# Mutational analysis of a nanobody against a DUF493 protein

The target was a bacterial DUF493 domain-containing protein.

Target sequence: MYQNKRTKDFYSRFLENLKFSQSWPGPYMFKFILKGNDIQTNRLKLLFLDMNPVFSIKKSSNNRFLSLSIKVTMNSPEEVITIYKQVSKFKGVITL

Starting nanobody, numbered sequentially along the chain: EVQLVESGGGLVQPGRSLTLSCAASGFTVSGSLVGWYRQAPGKQRELVAAIVNFITQYADSVKGRFTISRDNAKNSIYLQMNSLRPEDTALYYCAALVLGGDNERMYWGQGTQVTVSS

The predicted pose of the binder on its target:
């Protein structure tokens, strides 16, 4: 099994689940965990700026990690997948 | 209290330039994500330019023509708009992400009108 095929199957199933989980357009919340890296945190914020976002940041108990929650209205589940694919290229970002 | 006050809009001919200014109070622009948005009649508001630290981002329609900058000493944000076109006609808003309670949220100015017409 190629890595490309396994990744394609994952996103296809994820897309199907998104279609059934809610109506579209609709509210969606992205959650990411980052090591305290202001540059990467700012690059994530910039990715969402044109989507009328609300950002919430919480730090871990030892202040080594932060949780970034991003509430946006998404037009389609395909757009959600596109964002996850874009963020998957960011170093040090864990998707929840 | 966070406030953003835009100025510098007006009526200009195509091909001309304008500089928009935004005076910020209640937070410092140096550490904040700040930007300019615009809304043309009958269209959705769109991001024009944003800056945080030394990272800039531009809408494709304005790349090479518009430049965002800031002056930390004056706590101000600027948009230099060159080679203006009729489709740049819009109400331009200064905006900033500022920590308000538990969330960072966008704060908005009242806007300044830019009209590009021959």

All structures and changes in binding were computed predictions rather than laboratory measurements.

## 1. Positions 50 and 53

The predicted effect on affinity of mutating the binder's CDR2, A to K at position 50 and N to D at position 53, was severely detrimental. A50 had lain at the edge of target L46 and L49, and N53 beside target N42. The variant could not be placed reliably, leaving the cause uncertain. The starting nanobody remained the working design.

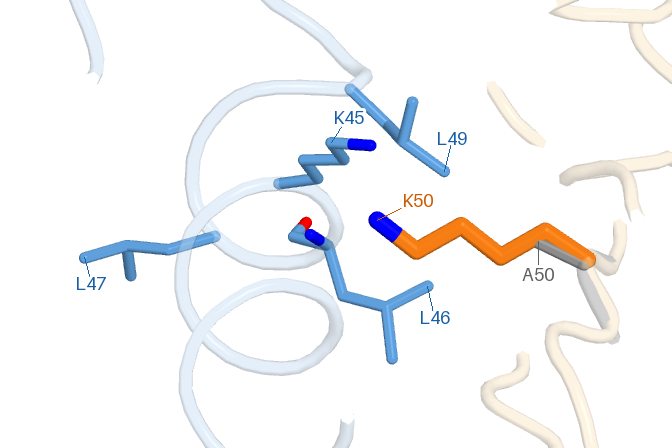
A to K at position 50, overlaid on the earlier pose, with the old side chain gray, the new one orange and target K45, L46, L47 and L49 blue. In every panel, a dashed line is a polar contact in that particular model; the text goes by what most predictions agree on, which may be fewer bonds.

## 2. Position 103

With N to E at position 103 in CDR3, predicted binding improved. Both side chains rested against target V54, but glutamate also formed a salt bridge with target K71. This added charge pairing probably explained the gain, and the mutation was kept.

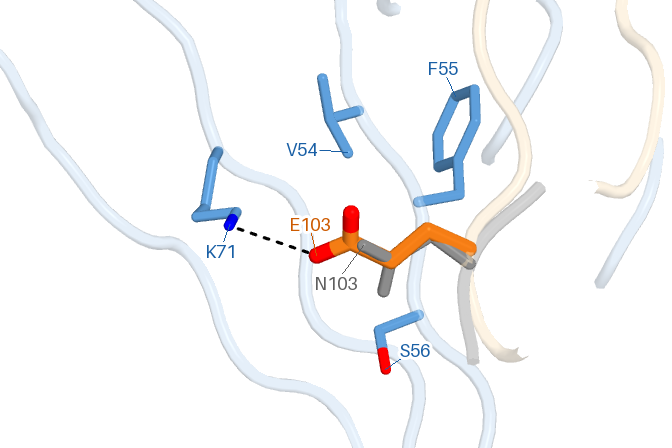
N to E at position 103, with target V54, F55, S56 and K71.

## 3. Positions 33 and 97

Against the working design, L to V at both position 33 (CDR1) and position 97 (CDR3) gave stronger predicted binding. L33 had contacted target L46 and L49, whereas V33 met K45 and L49. Residue 97 stayed against target F55, and binder M106 gained contact with target P53. The shorter side chains may have let the surfaces settle together, though neither was tested alone. Both were carried forward.

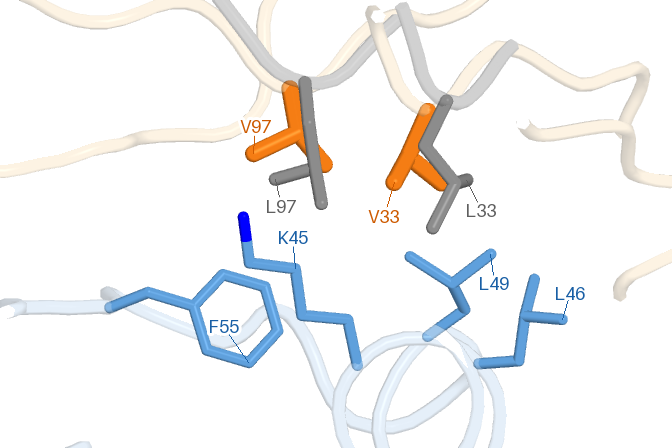
L to V at positions 33 and 97, with target K45, L46, L49 and F55.

## 4. Positions 102 and 104

The expected effect of D to Q at position 102 and E to Y at position 104, both in CDR3, was strongly detrimental. Residue 102 lost a backbone hydrogen bond to target S56. Y104 kept the main-chain hydrogen bond with target F55 and reached target I57, but gave up the salt bridge to target K45. The added nonpolar contact apparently could not offset these polar losses, and the pair was discarded.

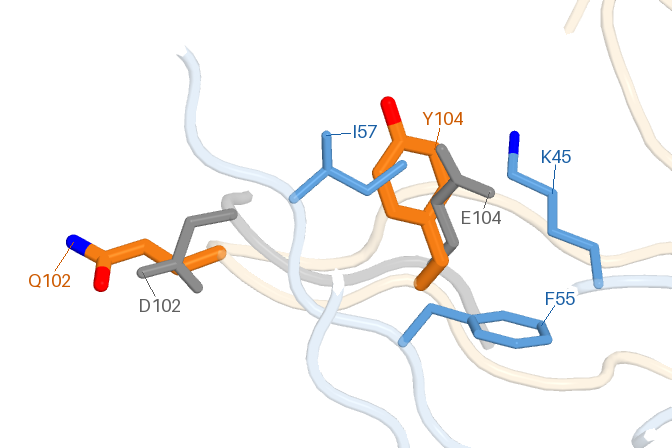
E to Y at position 104 and D to Q at position 102, with target K45, F55 and I57.

## 5. Positions 55, 57 and 106

For the variant with I to L at position 55, Q to R at position 57 and M to L at position 106, modelled binding improved. In CDR2, residue 55 shifted from target L46 to N42 and R43. Q57 had only grazed target L46, whereas the longer, positive R57 hydrogen-bonded to the backbone of target L46 and L47 and formed a salt bridge with target D50. These bonds plausibly outweighed a looser contact between CDR3 residue 106 and target P53, and the loss of binder L47's backbone hydrogen bond to D50. All three mutations were kept, their separate contributions unresolved.

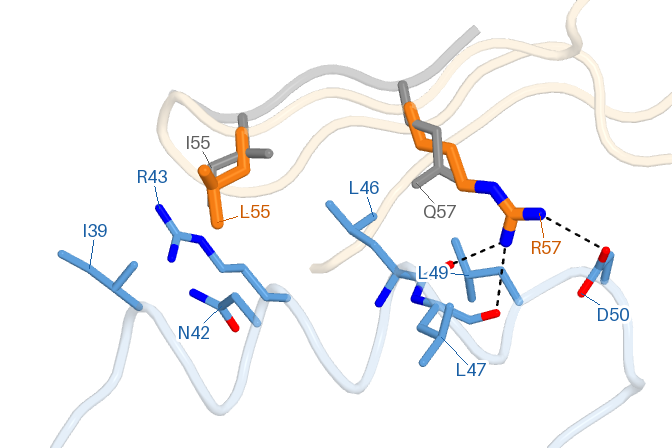
I to L at position 55 and Q to R at position 57, with target N42, R43, L46, L47 and D50.

## 6. Positions 50 and 52

Relative to the working design, A to E at position 50 with V to I at position 52 was predicted to bind far more weakly. In CDR2, V52 had fitted against target N42 and L46, with A50 near target L46 and L49. No dependable pose emerged, though extra bulk or a charge beside those leucines could have been responsible. Neither mutation was retained.

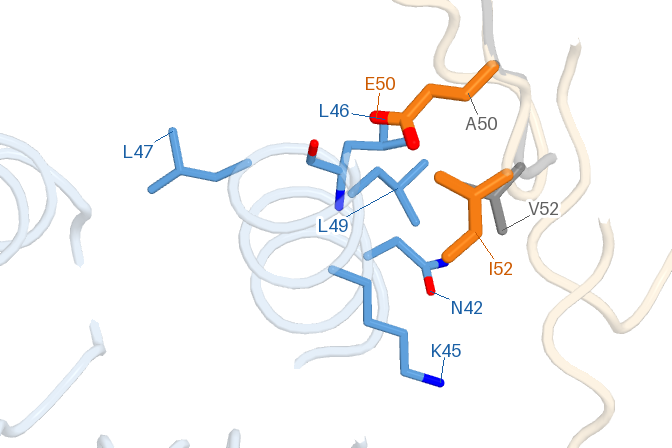
V to I at position 52 and A to E at position 50, overlaid on the earlier pose with target N42, L46 and L49.

## 7. Positions 33 and 52

Little effect on affinity was expected from V to A at positions 33 and 52. A33 lost target K45 and only brushed L49, while A52 still reached target N42 and L46. Both sites appeared to tolerate a smaller side chain, but the working design kept its valines.

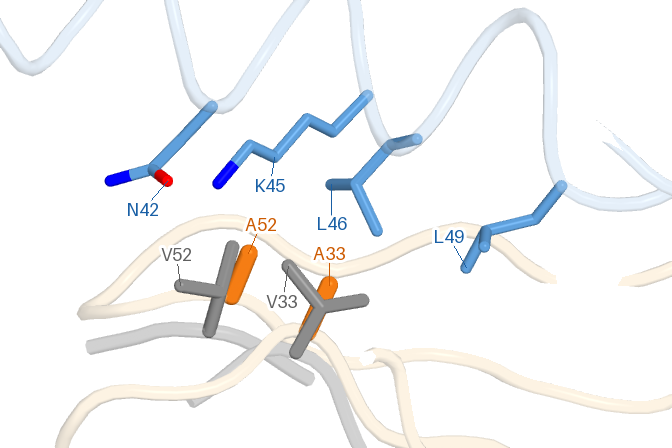
V to A at positions 33 and 52, with target N42, K45, L46 and L49.

## 8. Positions 103 and 104

With E to W at position 103 and E to D at position 104, predicted binding deteriorated. Tryptophan spread across target M29, V54, F55, S56, S69 and K71 but could not pair with the lysine's charge. The shorter D104 kept its backbone bond to target F55 and lost the salt bridge to target K45. Broader contact seemed a poor exchange for the charge pairs, and the variant was dropped.

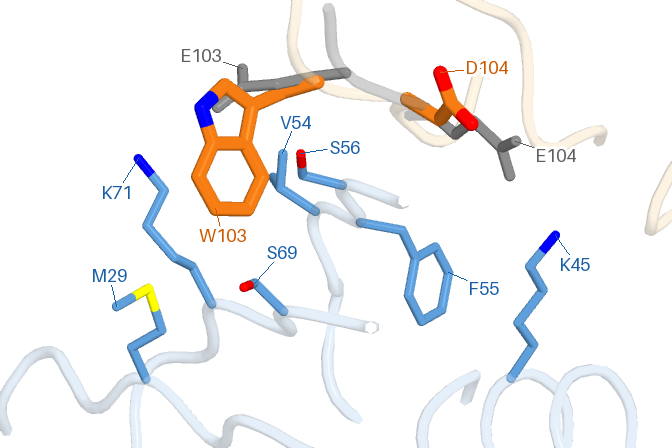
E to W at position 103 and E to D at position 104, with target M29, K45, V54, F55 and K71.

## 9. Positions 57, 97 and 105

Compared with the working design, R to K at position 57, V to W at position 97 and R to G at position 105 gave far weaker computed binding. K57 preserved arginine's polar contacts, and W97 added target L49. However, G105 lost target V54, and binder E103 and E104 both lost their salt bridges. The bulky tryptophan or flexible glycine may have displaced CDR3. None was kept.

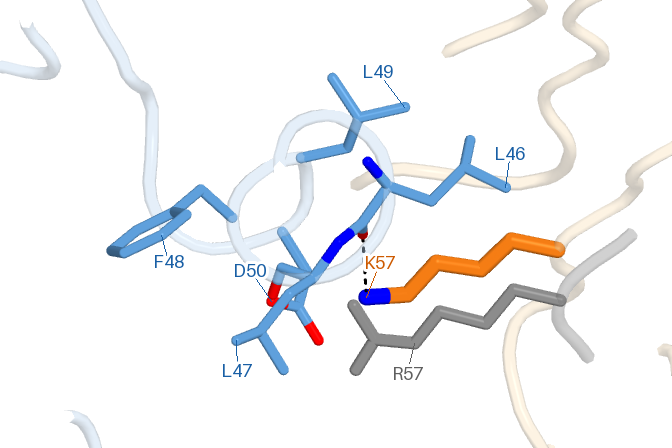
R to K at position 57, with target L46, L47 and D50.

## 10. Positions 52, 54 and 104

The predicted effect of V to I at position 52, F to L at position 54 and E to S at position 104 was highly detrimental. Previously, V52 had touched target N42 and L46, F54 had covered target I39, and E104 had paired with target K45. Without a credible model of the new complex, the contacts could not explain the loss. The variant was set aside.

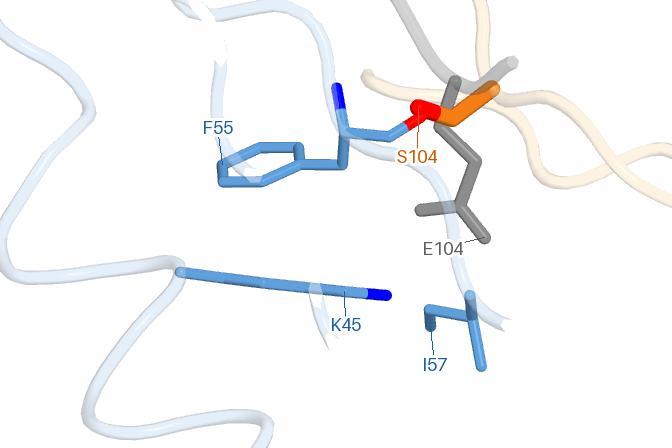
E to S at position 104, overlaid on the earlier pose with target K45, F55 and I57.

## 11. Positions 55 and 56

For L to R at position 55 with T to S at position 56, expected binding deteriorated sharply. L55 had lain against target N42 and R43, while T56 had skimmed target L46. Repulsion from R43 was conceivable, but the pose was too uncertain to show it. The working design stood.

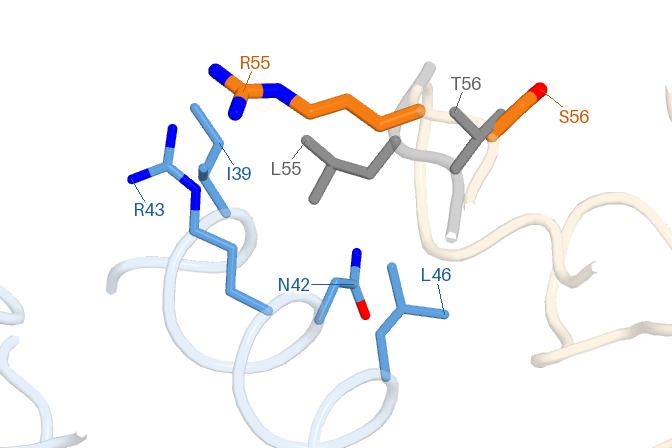
L to R at position 55 and T to S at position 56, overlaid on the earlier pose with target N42, R43 and L46.

## 12. Positions 50, 55 and 103

Against the working design, A to L at position 50, L to I at position 55 and E to W at position 103 gave far weaker predicted binding. No reliable pose was found. The mutations removed the acid facing target K71, but I55 and W103 had each appeared in interpretable complexes, so crowding by binder L50 near target L46 and L49 was a reasonable suspect. All three were discarded.

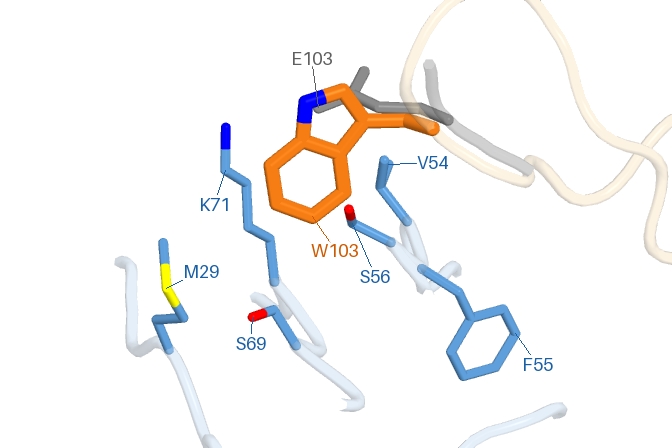
E to W at position 103, with target M29, V54, S56 and K71.

## 13. Positions 52, 102 and 106

The computed effect of V to A at position 52, D to E at position 102 and L to N at position 106 was detrimental. Residues 52 and 102 kept their neighbours, and N106 lost only marginal contacts with target N52 and P53. These small differences did not explain the decline. The variant was not adopted.

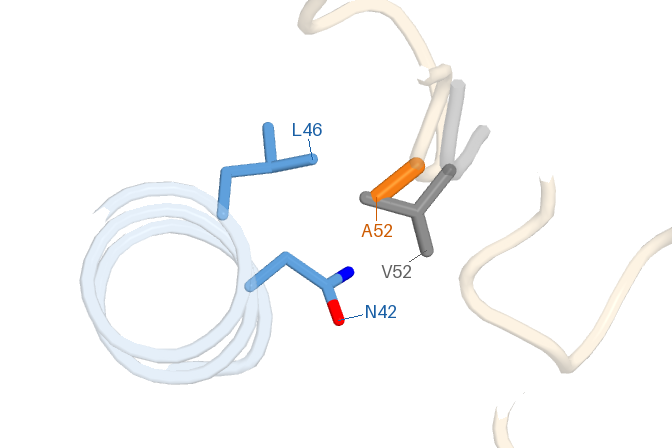
V to A at position 52, with target N42 and L46.

## 14. Position 104

With E to F at position 104 alone, predicted binding deteriorated greatly. Glutamate had paired with target K45 while lying against target F55 and bonding to its backbone. Although the new pose was unresolved, a bulky ring with no polar group to offer K45 seemed poorly suited here. E104 was retained.

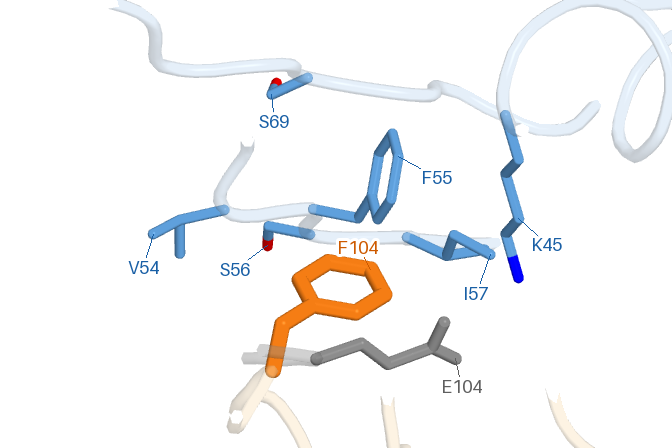
E to F at position 104, overlaid on the earlier pose with target K45, F55 and I57.

## 15. Positions 97 and 104

V to L at position 97 with E to Q at position 104 was predicted to be about equivalent to the working design. Q104 replaced the salt bridge to target K45 with a hydrogen bond and kept the backbone bond to target F55. L97 gained contact with target K45 and L49. A neutral polar partner for K45 may therefore have sufficed, unless the leucine masked a loss. Neither mutation was carried forward.

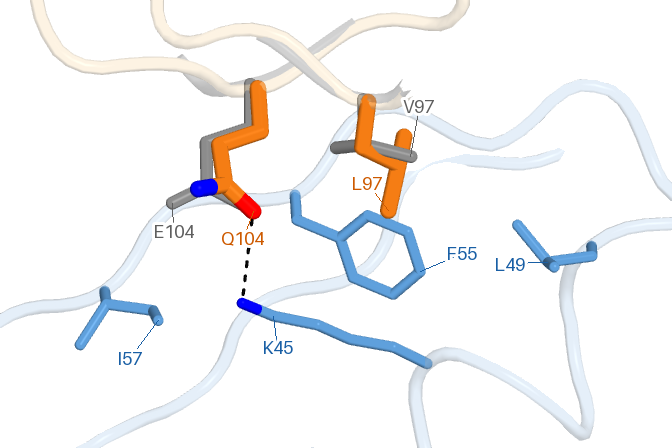
E to Q at position 104 and V to L at position 97, with target K45, L49 and F55.

## 16. Positions 55, 57 and 102

The expected effect of L to Y at position 55, R to S at position 57 and D to E at position 102 was severely detrimental. Y55 moved from target N42 and R43 to I39, while E102 stayed peripheral. S57 lost all of arginine's bonds, probably for lack of reach, although binder L47 regained its hydrogen bond to target D50. The variant was rejected.

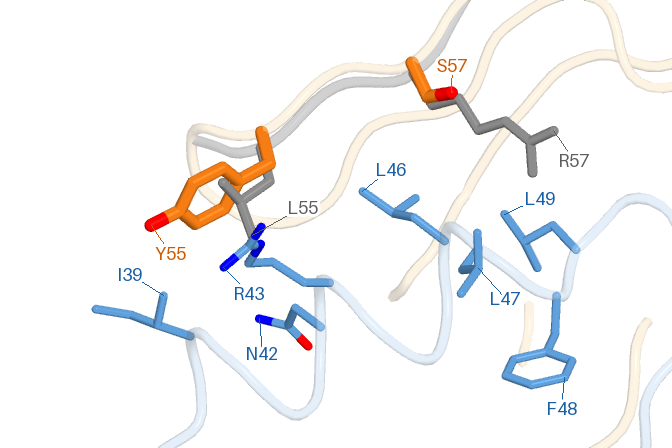
L to Y at position 55 and R to S at position 57, with target I39, N42, R43, L46 and L47.

## 17. Positions 57, 103 and 104

For R to K at position 57 with E to Y at positions 103 and 104, modelled binding deteriorated steeply. K57 still paired with target D50 but lost the hydrogen bond to target L47. The tyrosines stayed against target V54 and F55 without the salt bridges to target K71 and K45, plausibly the larger cost. Binder R105 also left V54. The working design was unchanged.

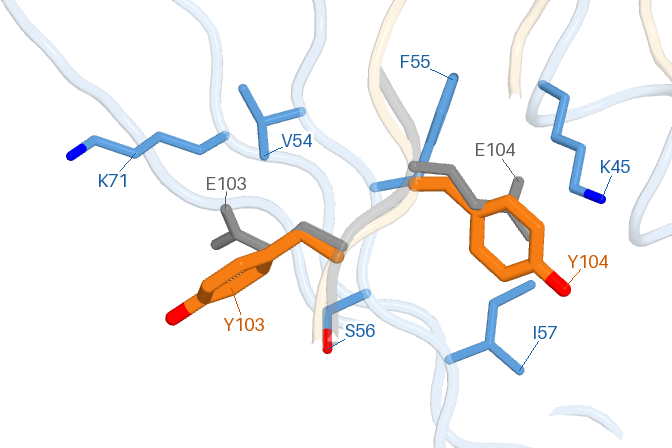
E to Y at positions 103 and 104, with target K45, V54, F55 and K71.

## 18. Position 98

Compared with the working design, V to L at position 98 gave roughly equivalent predicted binding. Neither side chain at this CDR3 site made consistent contact with the target, which probably explained the indifference. Valine was kept.

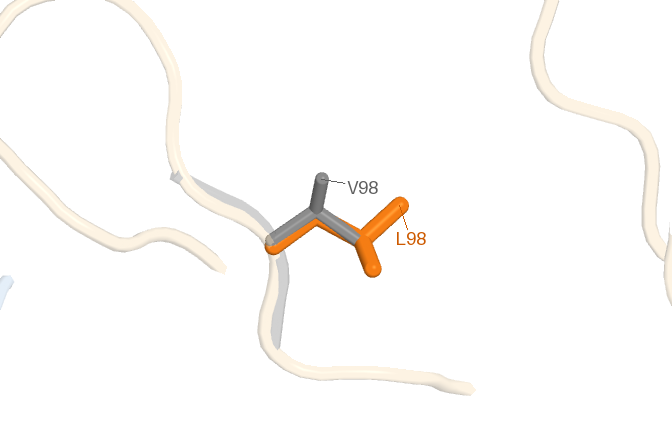
V to L at position 98, with no target residue near enough to be drawn.

## The final design and the target's preferences

The best design emerged at step 5 and was predicted to bind far more strongly than the starting nanobody, with a confidently modelled interface. Its new residues were V33, L55, R57, V97, E103 and L106.

Final sequence: EVQLVESGGGLVQPGRSLTLSCAASGFTVSGSVVGWYRQAPGKQRELVAAIVNFLTRYADSVKGRFTISRDNAKNSIYLQMNSLRPEDTALYYCAAVVLGGDEERLYWGQGTQVTVSS

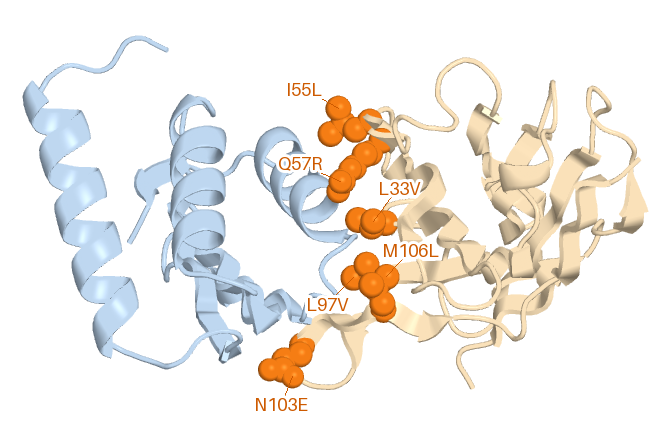
The final complex, with the target pale blue, the binder pale orange and the side chains that differ from the start as orange spheres.

The predictions favored compact nonpolar side chains at binder positions 33, 50, 52 and 97, facing target L46, L49 and F55. Binder F54 and L55 extended this surface to target I39, N42 and R43, and binder R105 lay against target V54. In the framework, L47 touched target L49 and Y37 hydrogen-bonded to its backbone, though neither was varied.

Around this patch, the predictions favored long polar side chains matched to the target's charges: arginine at position 57 for target D50 and the nearby backbone, glutamate at 103 for target K71, and glutamate at 104 for target K45, alongside a main-chain bond to target F55. Only E103 was shown to improve predicted binding on its own, and glutamine was tolerated at 104 when accompanied by L97.

The clearest thing to avoid was an aromatic residue at 104. On the evidence of combined mutations only, the predictions also disfavored enlarging positions 50 or 52, shortening 57 or 104, placing arginine or tyrosine at 55, and adding aromatic contact at the expense of salt bridges.